Binder design against a Fluviicoccus cell wall-associated NlpC family hydrolase

Target sequence: MNFHRMTPRFAVLLLTVLTLFGCATTRASMPHAALLHVTGEEMLISAYGLMGTPYTPGGTSPSEGFDCSGFVRYVLLENGLSLPERSSDEMYRAGWQPVSREALKPGDLVFFQIGRQSRVNHVGIYVGDGQFIHAPARGGAVRVENLSLPYWQAAWSGARRVAAGG

Starting binder, a 72-residue minibinder: MKPPETIEEAKAYLLEIIEKAKDGKLTPDEEEIFEEFKRMVRSGKKKSGRSLYKSPAFLRLFREFVRSVARR

The predicted pose of the binder on its target:
Amino acid sequence: MNFHRMTPRFAVLLLTVLTLFGCATTRASMPHAALLHVTGEEMLISAYGLMGTPYTPGGTSPSEGFDCSGFVRYVLLENGLSLPERSSDEMYRAGWQPVSREALKPGDLVFFQIGRQSRVNHVGIYVGDGQFIHAPARGGAVRVENLSLPYWQAAWSGARRVAAGG
Amino acid sequence: MKPPETIEEAKAYLLEIIEKAKDGKLTPDEEEIFEEFKRMVRSGKKKSGRSLYKSPAFLRLFREFVRSVARR
């Protein structure tokens, strides 16, 4: 009786792990990365082209101006990345790949909780060298900021990779 | 930087401009080129949901502006 209870569980666990890794690699059909031509460089070009666009609450276009999520949404859609999400919190929860601060690449989305908020309320686009670009607040315009500044370090919530390649 | 001759070179030129802008190292001519790029992006009309800066028309106009600055 004791013979049946120990061996199959360990074998199944080991096979399950190997199968999941194997299935993930073999079932990744020509992934979007292989068919997509969207790179971090293309997102950077779009984002830098919008430098100096005024901040406008609820703004979603260069002509009306941008809020933080409107700027990001515009850049992603301009590069052919479908985005039903409208708010920074919705984007944060959209299910894209989490990225650690140490693994940031240009084009990654960076998210913040500004103030005493219980959820994400701000978003920008990482542009390399510890910098991100965003539509900041009323009275401001699309500009670059340093993640190393204490304000942004304290507000940091996480990052997401939206481009399939890399 | 050499003025671009092809559309592919115009994209590469633009990426170099962006890198120099990040370091505050644009020359006066390169600053003028970067300002024109921004004006073109902001004034461009979207026709298909594709990036305007990838369009052959946009990149031809940008290339011609860069080359006109180089000829001065």

All structures and binding effects described here are computed predictions, and none has been measured.

Round 1. The starting binder, the first reference, takes L to I at position 15 and F to M at position 37. L15 packs against target E41 and I45, and F37 against target I45 and G49. The thing to know about this pair is that it leaves the predicted interaction about the same. I15 adds target L44, while M37 moves to target Y48. Similar hydrophobic side chains seem tolerable here, but neither substitution is kept.

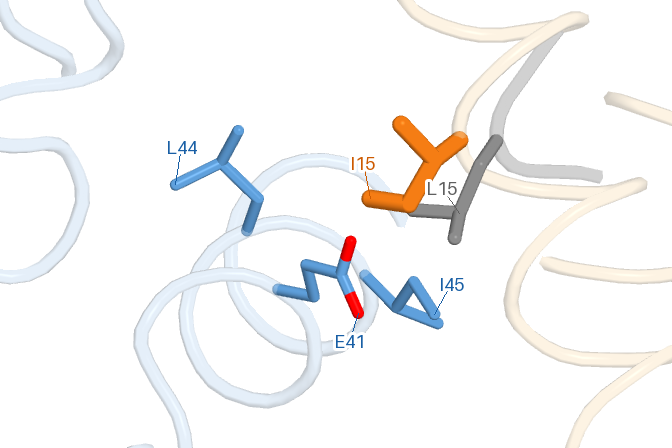
L to I at position 15 beside target E41, L44 and I45, with the old side chain gray, the new one orange and target residues blue. Here and below, any dashes link polar atoms that lie close in one sampled model; some don't hold up in repeat predictions, and the text doesn't count them.

Round 2. The substitutions are K to T at position 38 and S to E at position 43. K38 rests against target G49, and S43 has no steady contact. For the binder carrying both, predicted association is favored over the reference. T38 still meets G49, and E43 makes no lasting contact. Binder K11 gains a salt bridge to target E41 and binder R42 reaches target T53, although binder F37 and Y53 lose some packing. The benefit may be indirect, and this variant becomes the reference.

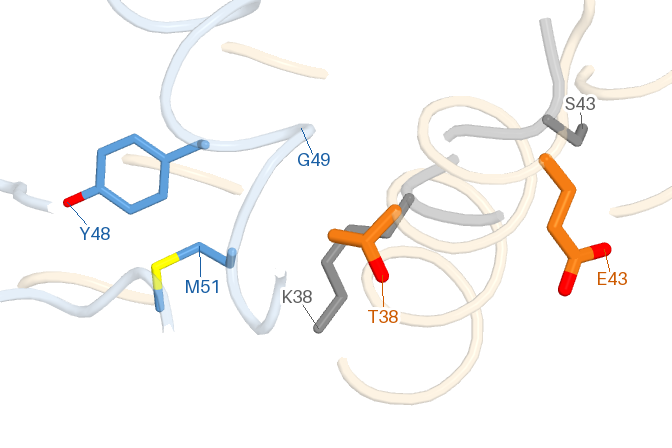
K to T at position 38 and S to E at position 43, with target Y48, G49 and M51.

Round 3. This variant combines K to P at position 11, K to A at 22, F to Y at 34 and F to L at 37. K11 pairs with target E41 and E42, and K22 with target D129 and the V127 backbone. F34 lies against target Y48 and M51, and F37 against target G49. Edited this way, the binder is predicted to bind far less strongly. No reliable pose emerges. Removing both lysines' salt bridges and putting proline in a helix are plausible causes.

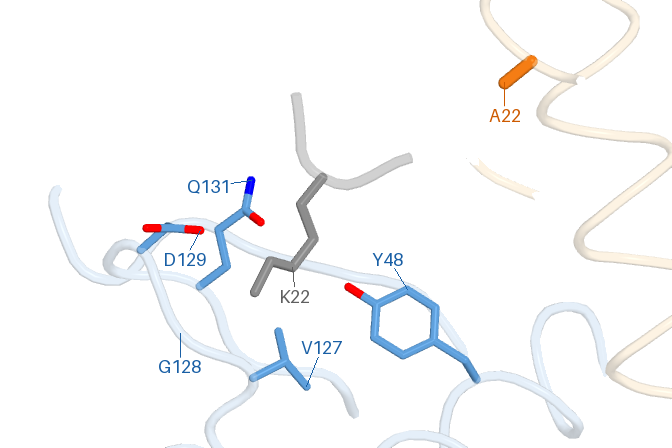
K to A at position 22, laid onto the reference pose, with target Y48, V127, D129 and Q131.

Round 4. The changes are I to V at position 18, F to L at 34, S to D at 51 and Y to K at 53. I18 contacts target I45 and Y48, F34 target Y48 and M51, and Y53 target I45, while S51 grazes target S46, E78 and N79. In this variant, the modelled bond with the target is far weaker than in the reference. Its placement is uncertain. Smaller side chains may leave the hydrophobic patch poorly covered, and D51 may repel target E78.

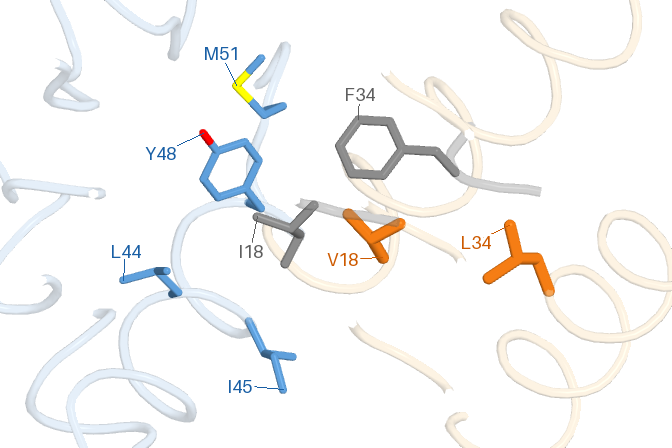
I to V at position 18 and F to L at 34, laid onto the reference pose, with target L44, I45, Y48 and M51.

Round 5. The binder takes L to M at position 15 and Y to F at 53. L15 sits against target E41 and I45, and Y53 against I45. The variant's predicted affinity decreases. M15 adds target L44, but F53 leaves I45 and only brushes target E42 and S46. Binder K11 also loses its bridge to target E41. Since M15 has the same partners as the tolerated I15, position 53 is the likelier cause.

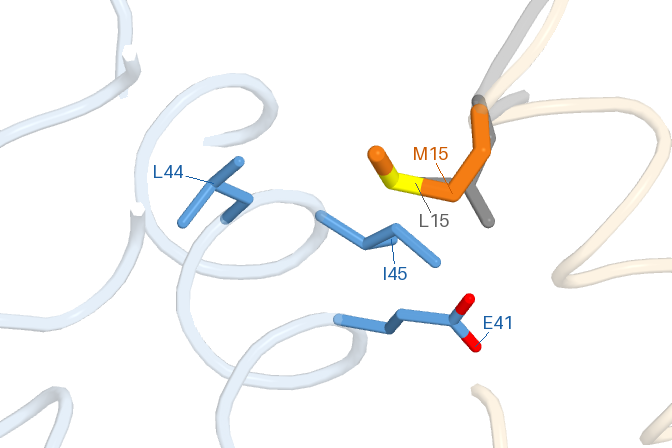
L to M at position 15, with target E41, L44 and I45.

Round 6. The substitutions are A to L at position 10, T to I at 38, V to S at 41 and K to R at 45, the last three in the second helix. T38 touches target G49, V41 touches target G49 and L50, and A10 and K45 have no steady partner. Together they strengthen the predicted interaction. R45 hydrogen bonds to the backbone of target S46 and G49, packs against target L50, P62 and Y74, and forms a salt bridge with target E78. I38 meets target M51, S41 stays by G49, and L10 remains off the interface. Arginine's flat group of hydrogen-bond donors seems well suited here, perhaps given room by the small serine, though no substitution is isolated. This variant becomes the reference.

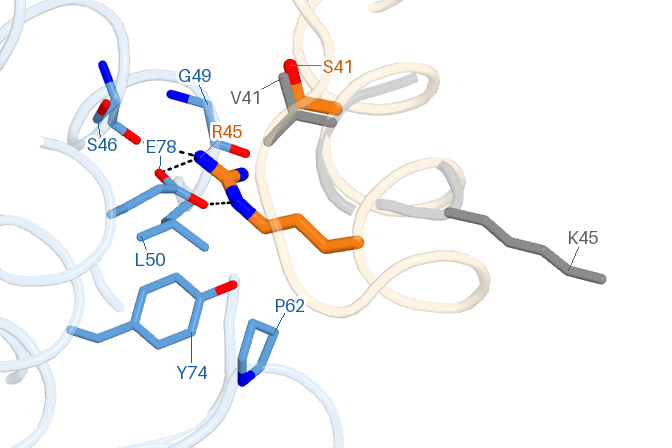
K to R at position 45 and V to S at 41, with the earlier binder laid onto the variant's pose beside target S46, G49, L50, P62, Y74 and E78.

Round 7. This round brings K to R at position 11, F to M at 37, Y to V at 53 and K to R at 54. K11 bridges target E41 and E42, and F37 covers target I45, Y48 and G49. Y53 hydrogen bonds to E42 and packs against I45, and K54 pairs with E42. For this binder, predicted association is heavily disfavored relative to the reference. R54 keeps its bridge, but R11 holds only E42, V53 loses the hydrogen bond and M37 merely grazes Y48. Methionine at 37 is tolerated in round 1, so the cost may depend on context or on accumulated losses.

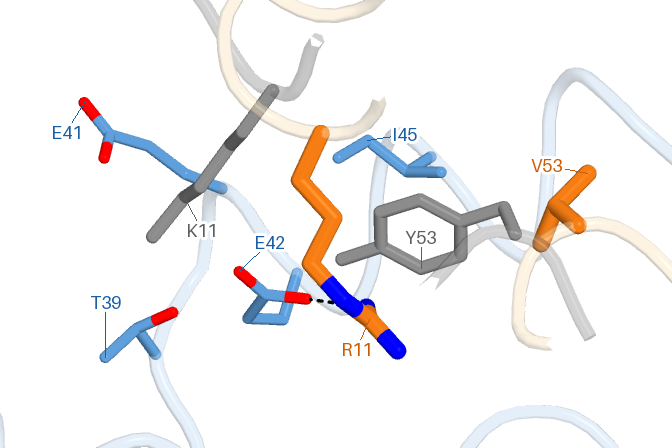
K to R at position 11 and Y to V at 53, with target T39, E41, E42 and I45.

Round 8. The changes are F to L at position 34 and I to M at 38. F34 rests on target Y48, and I38 on target M51. With these, the binder is expected to bind less strongly. M38 keeps its partner, but L34 no longer holds Y48, and binder F37 loses it too. Leucine is probably too short to replace the aromatic ring.

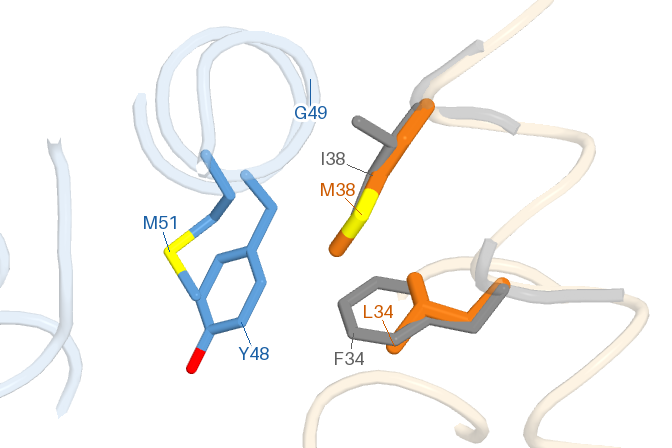
F to L at position 34 and I to M at 38, with target Y48, G49 and M51.

Round 9. The variant carries L to F at position 14, I to T at 18, K to Q at 22 and F to L at 37. L14, I18 and F37 surround target I45, with the latter two also on target Y48. K22 engages target V127, D129 and Q131. The computed bond with the target is much weaker than in the reference. No dependable pose is found. Threonine brings polarity into the hydrophobic center and glutamine cannot form a salt bridge, and either could contribute.

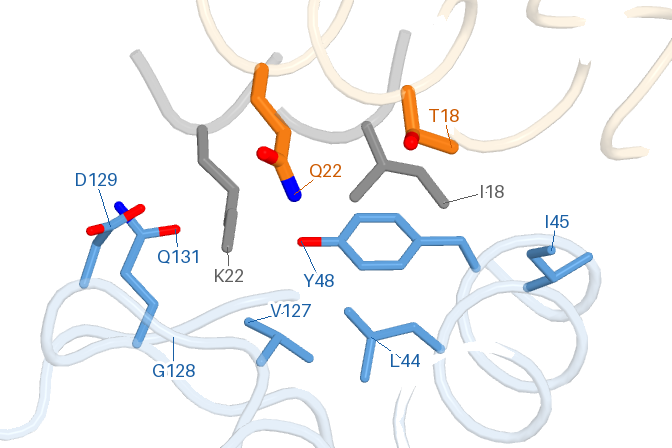
K to Q at position 22 and I to T at 18, laid onto the reference pose, with target L44, I45, Y48, V127, D129 and Q131.

Round 10. The binder takes L to M at position 14 and R to Y at 42. L14 packs against target I45, and R42 hydrogen bonds to the backbone of target M51. Predicted affinity falls sharply. M14 has only a faint contact with I45, Y42 has no steady partner, and the binder shifts, losing polar links to target E41 and E42. The two substitutions may both help unseat it.

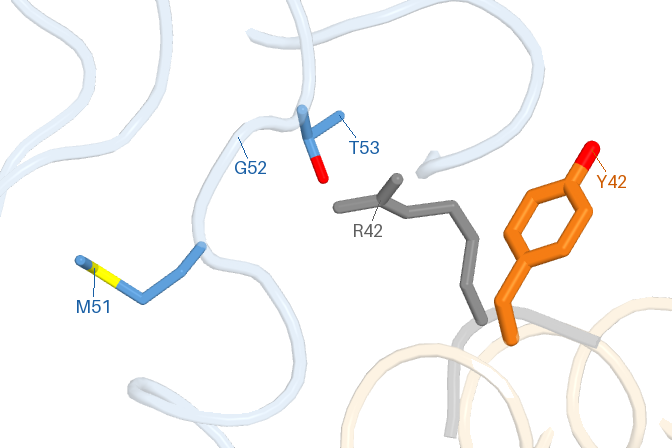
R to Y at position 42, with target M51, G52 and T53.

Round 11. The substitutions are L to K at position 15 and R to K at 45. L15 covers target E41 and I45, while R45 links the target's S46 and G49 backbone with target E78. This pair greatly weakens the predicted interaction. The binder has no well-defined placement. Lysine probably cannot reproduce arginine's hydrogen bonds, but earlier designs dock with K45, so the new charge beside target I45 is also suspect.

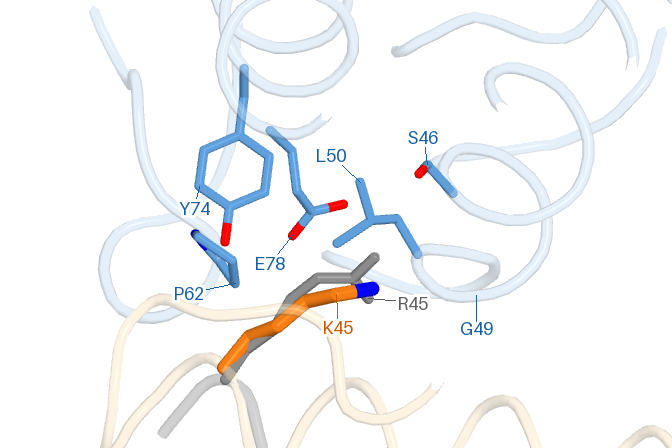
R to K at position 45, laid onto the reference pose, with target S46, G49, L50, P62, Y74 and E78.

Round 12. The changes are I to L at position 17, in the first helix, and R to K at 60, in the third. Neither old residue steadily touches the target. For the binder carrying them, modelled association is favored over the reference. The new residues make no steady contact either, so the interface does not explain the gain. Leucine's greater helix propensity is one possibility. This variant becomes the reference.

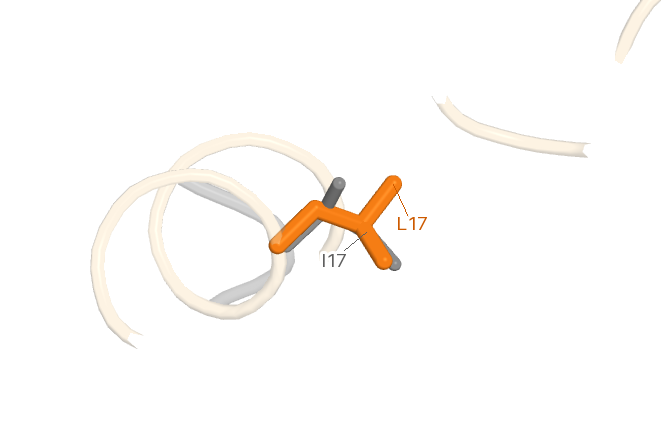
I to L at position 17, with no target residue near enough to draw.

Round 13. This variant has E to P at position 19 and S to Q at 41. E19 lies near the like charge of target D129, and S41 against target G49. So edited, the binder is predicted to bind much less strongly. P19 removes the charge conflict and Q41 still meets G49, but binder K11 loses target E41 and binder K22 loses its hydrogen bond to target Q131. Proline may distort the first helix, and glutamine may crowd a close approach.

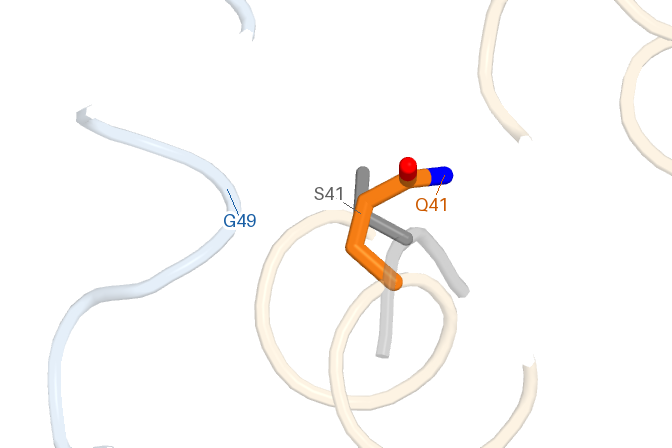
S to Q at position 41, with target G49.

Round 14. The binder takes F to I at position 34 and K to Y at 54. F34 contacts target Y48, and K54 pairs with target E42. In this variant, the predicted bond is far weaker than in the reference. Neither new residue keeps a steady contact, and binder Y53 loses its hydrogen bond to E42. As in round 8, an aliphatic residue at 34 falls short of Y48, and the missing salt bridge probably adds to the cost.

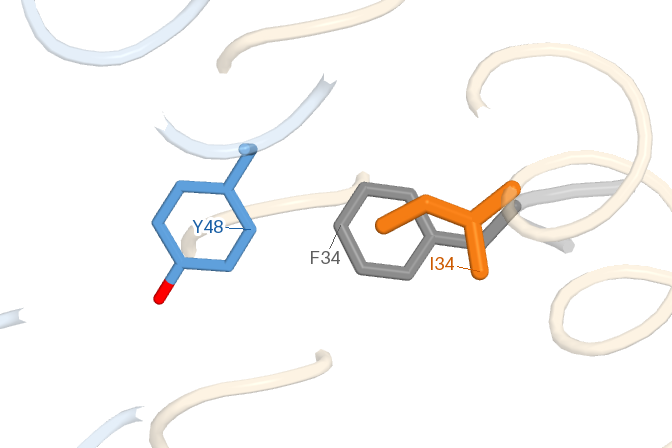
F to I at position 34, with target Y48.

Round 15. The substitutions are K to Y at position 11 and R to F at 45. K11 bridges target E41 and E42, and R45 makes both polar and packing contacts between target S46 and E78. Computed affinity drops steeply. Y11 packs against target E42 and I45, and F45 against target L50, P62, Y74 and E78, but their salt bridges and R45's backbone hydrogen bonds are gone. Packing alone appears to be a poor replacement.

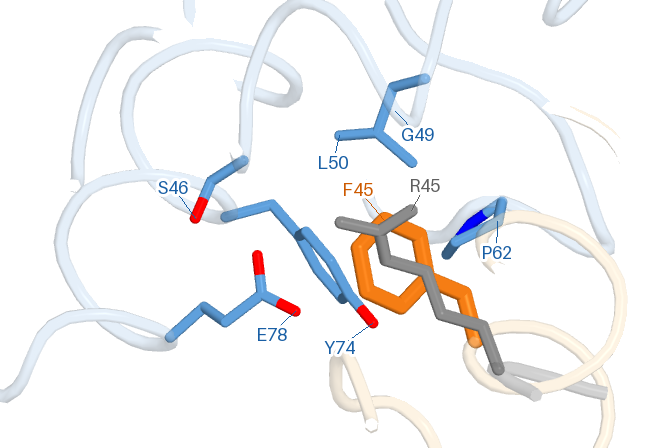
R to F at position 45, with target S46, G49, L50, P62, Y74 and E78.

Round 16. The changes are K to N at position 11, R to W at 42, S to R at 51 and K to N at 54. Both lysines pair with target E42, and K11 also with E41. R42 now only skims the target loop around G52, and S51 hydrogen bonds through its backbone to target E78. This set markedly weakens the predicted interaction. W42 packs against G52 and R51 adds a hydrogen bond to target N79, but N11 only contacts target I45 and N54 has no steady partner. The lost salt bridges likely outweigh the additions.

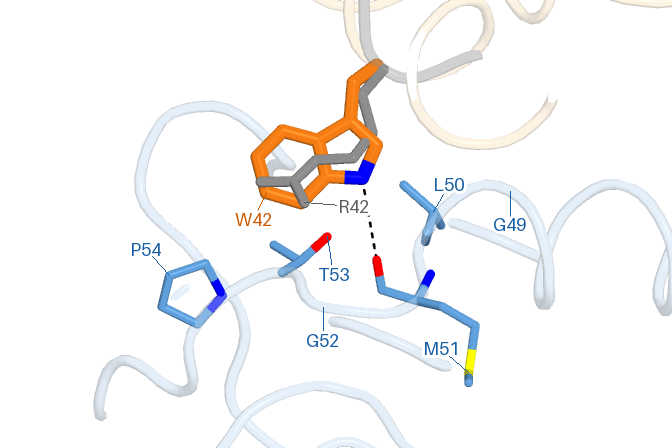
R to W at position 42, with target G49, M51, G52, T53 and P54.

The best design overall comes from round 12 and carries the substitutions of rounds 2, 6 and 12. It has a confidently modelled interface and is predicted to bind far better than the starting binder.

Final sequence: MKPPETIEELKAYLLELIEKAKDGKLTPDEEEIFEEFIRMSREGRKKSGRSLYKSPAFLKLFREFVRSVARR

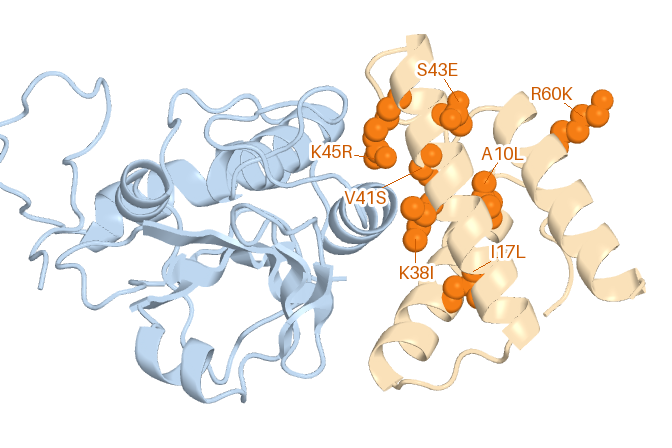
The whole final complex, with the target pale blue, the binder pale orange and side chains that differ from the start as orange spheres.

The predictions favor a hydrophobic center over target I45 and Y48, supplied by binder L14, L15, I18, F34 and F37, with an aromatic ring at 34. Nearby, binder I38 meets target M51 and a small serine at 41 fits against target G49. Around this center they favor positive charges: binder K11 and K54 for target E41 and E42, binder K22 for target D129, and binder R45 for target E78 and the backbone of S46 and G49. Tyrosine at binder position 53 offers both packing on target I45 and a hydrogen bond to E42.

The predictions disfavor variants that neutralize those charges, shrink the central side chains or make them polar, put proline in the first helix, or trade polar contacts for aromatic bulk. Because every round changes several positions, these preferences are inferences from combined substitutions.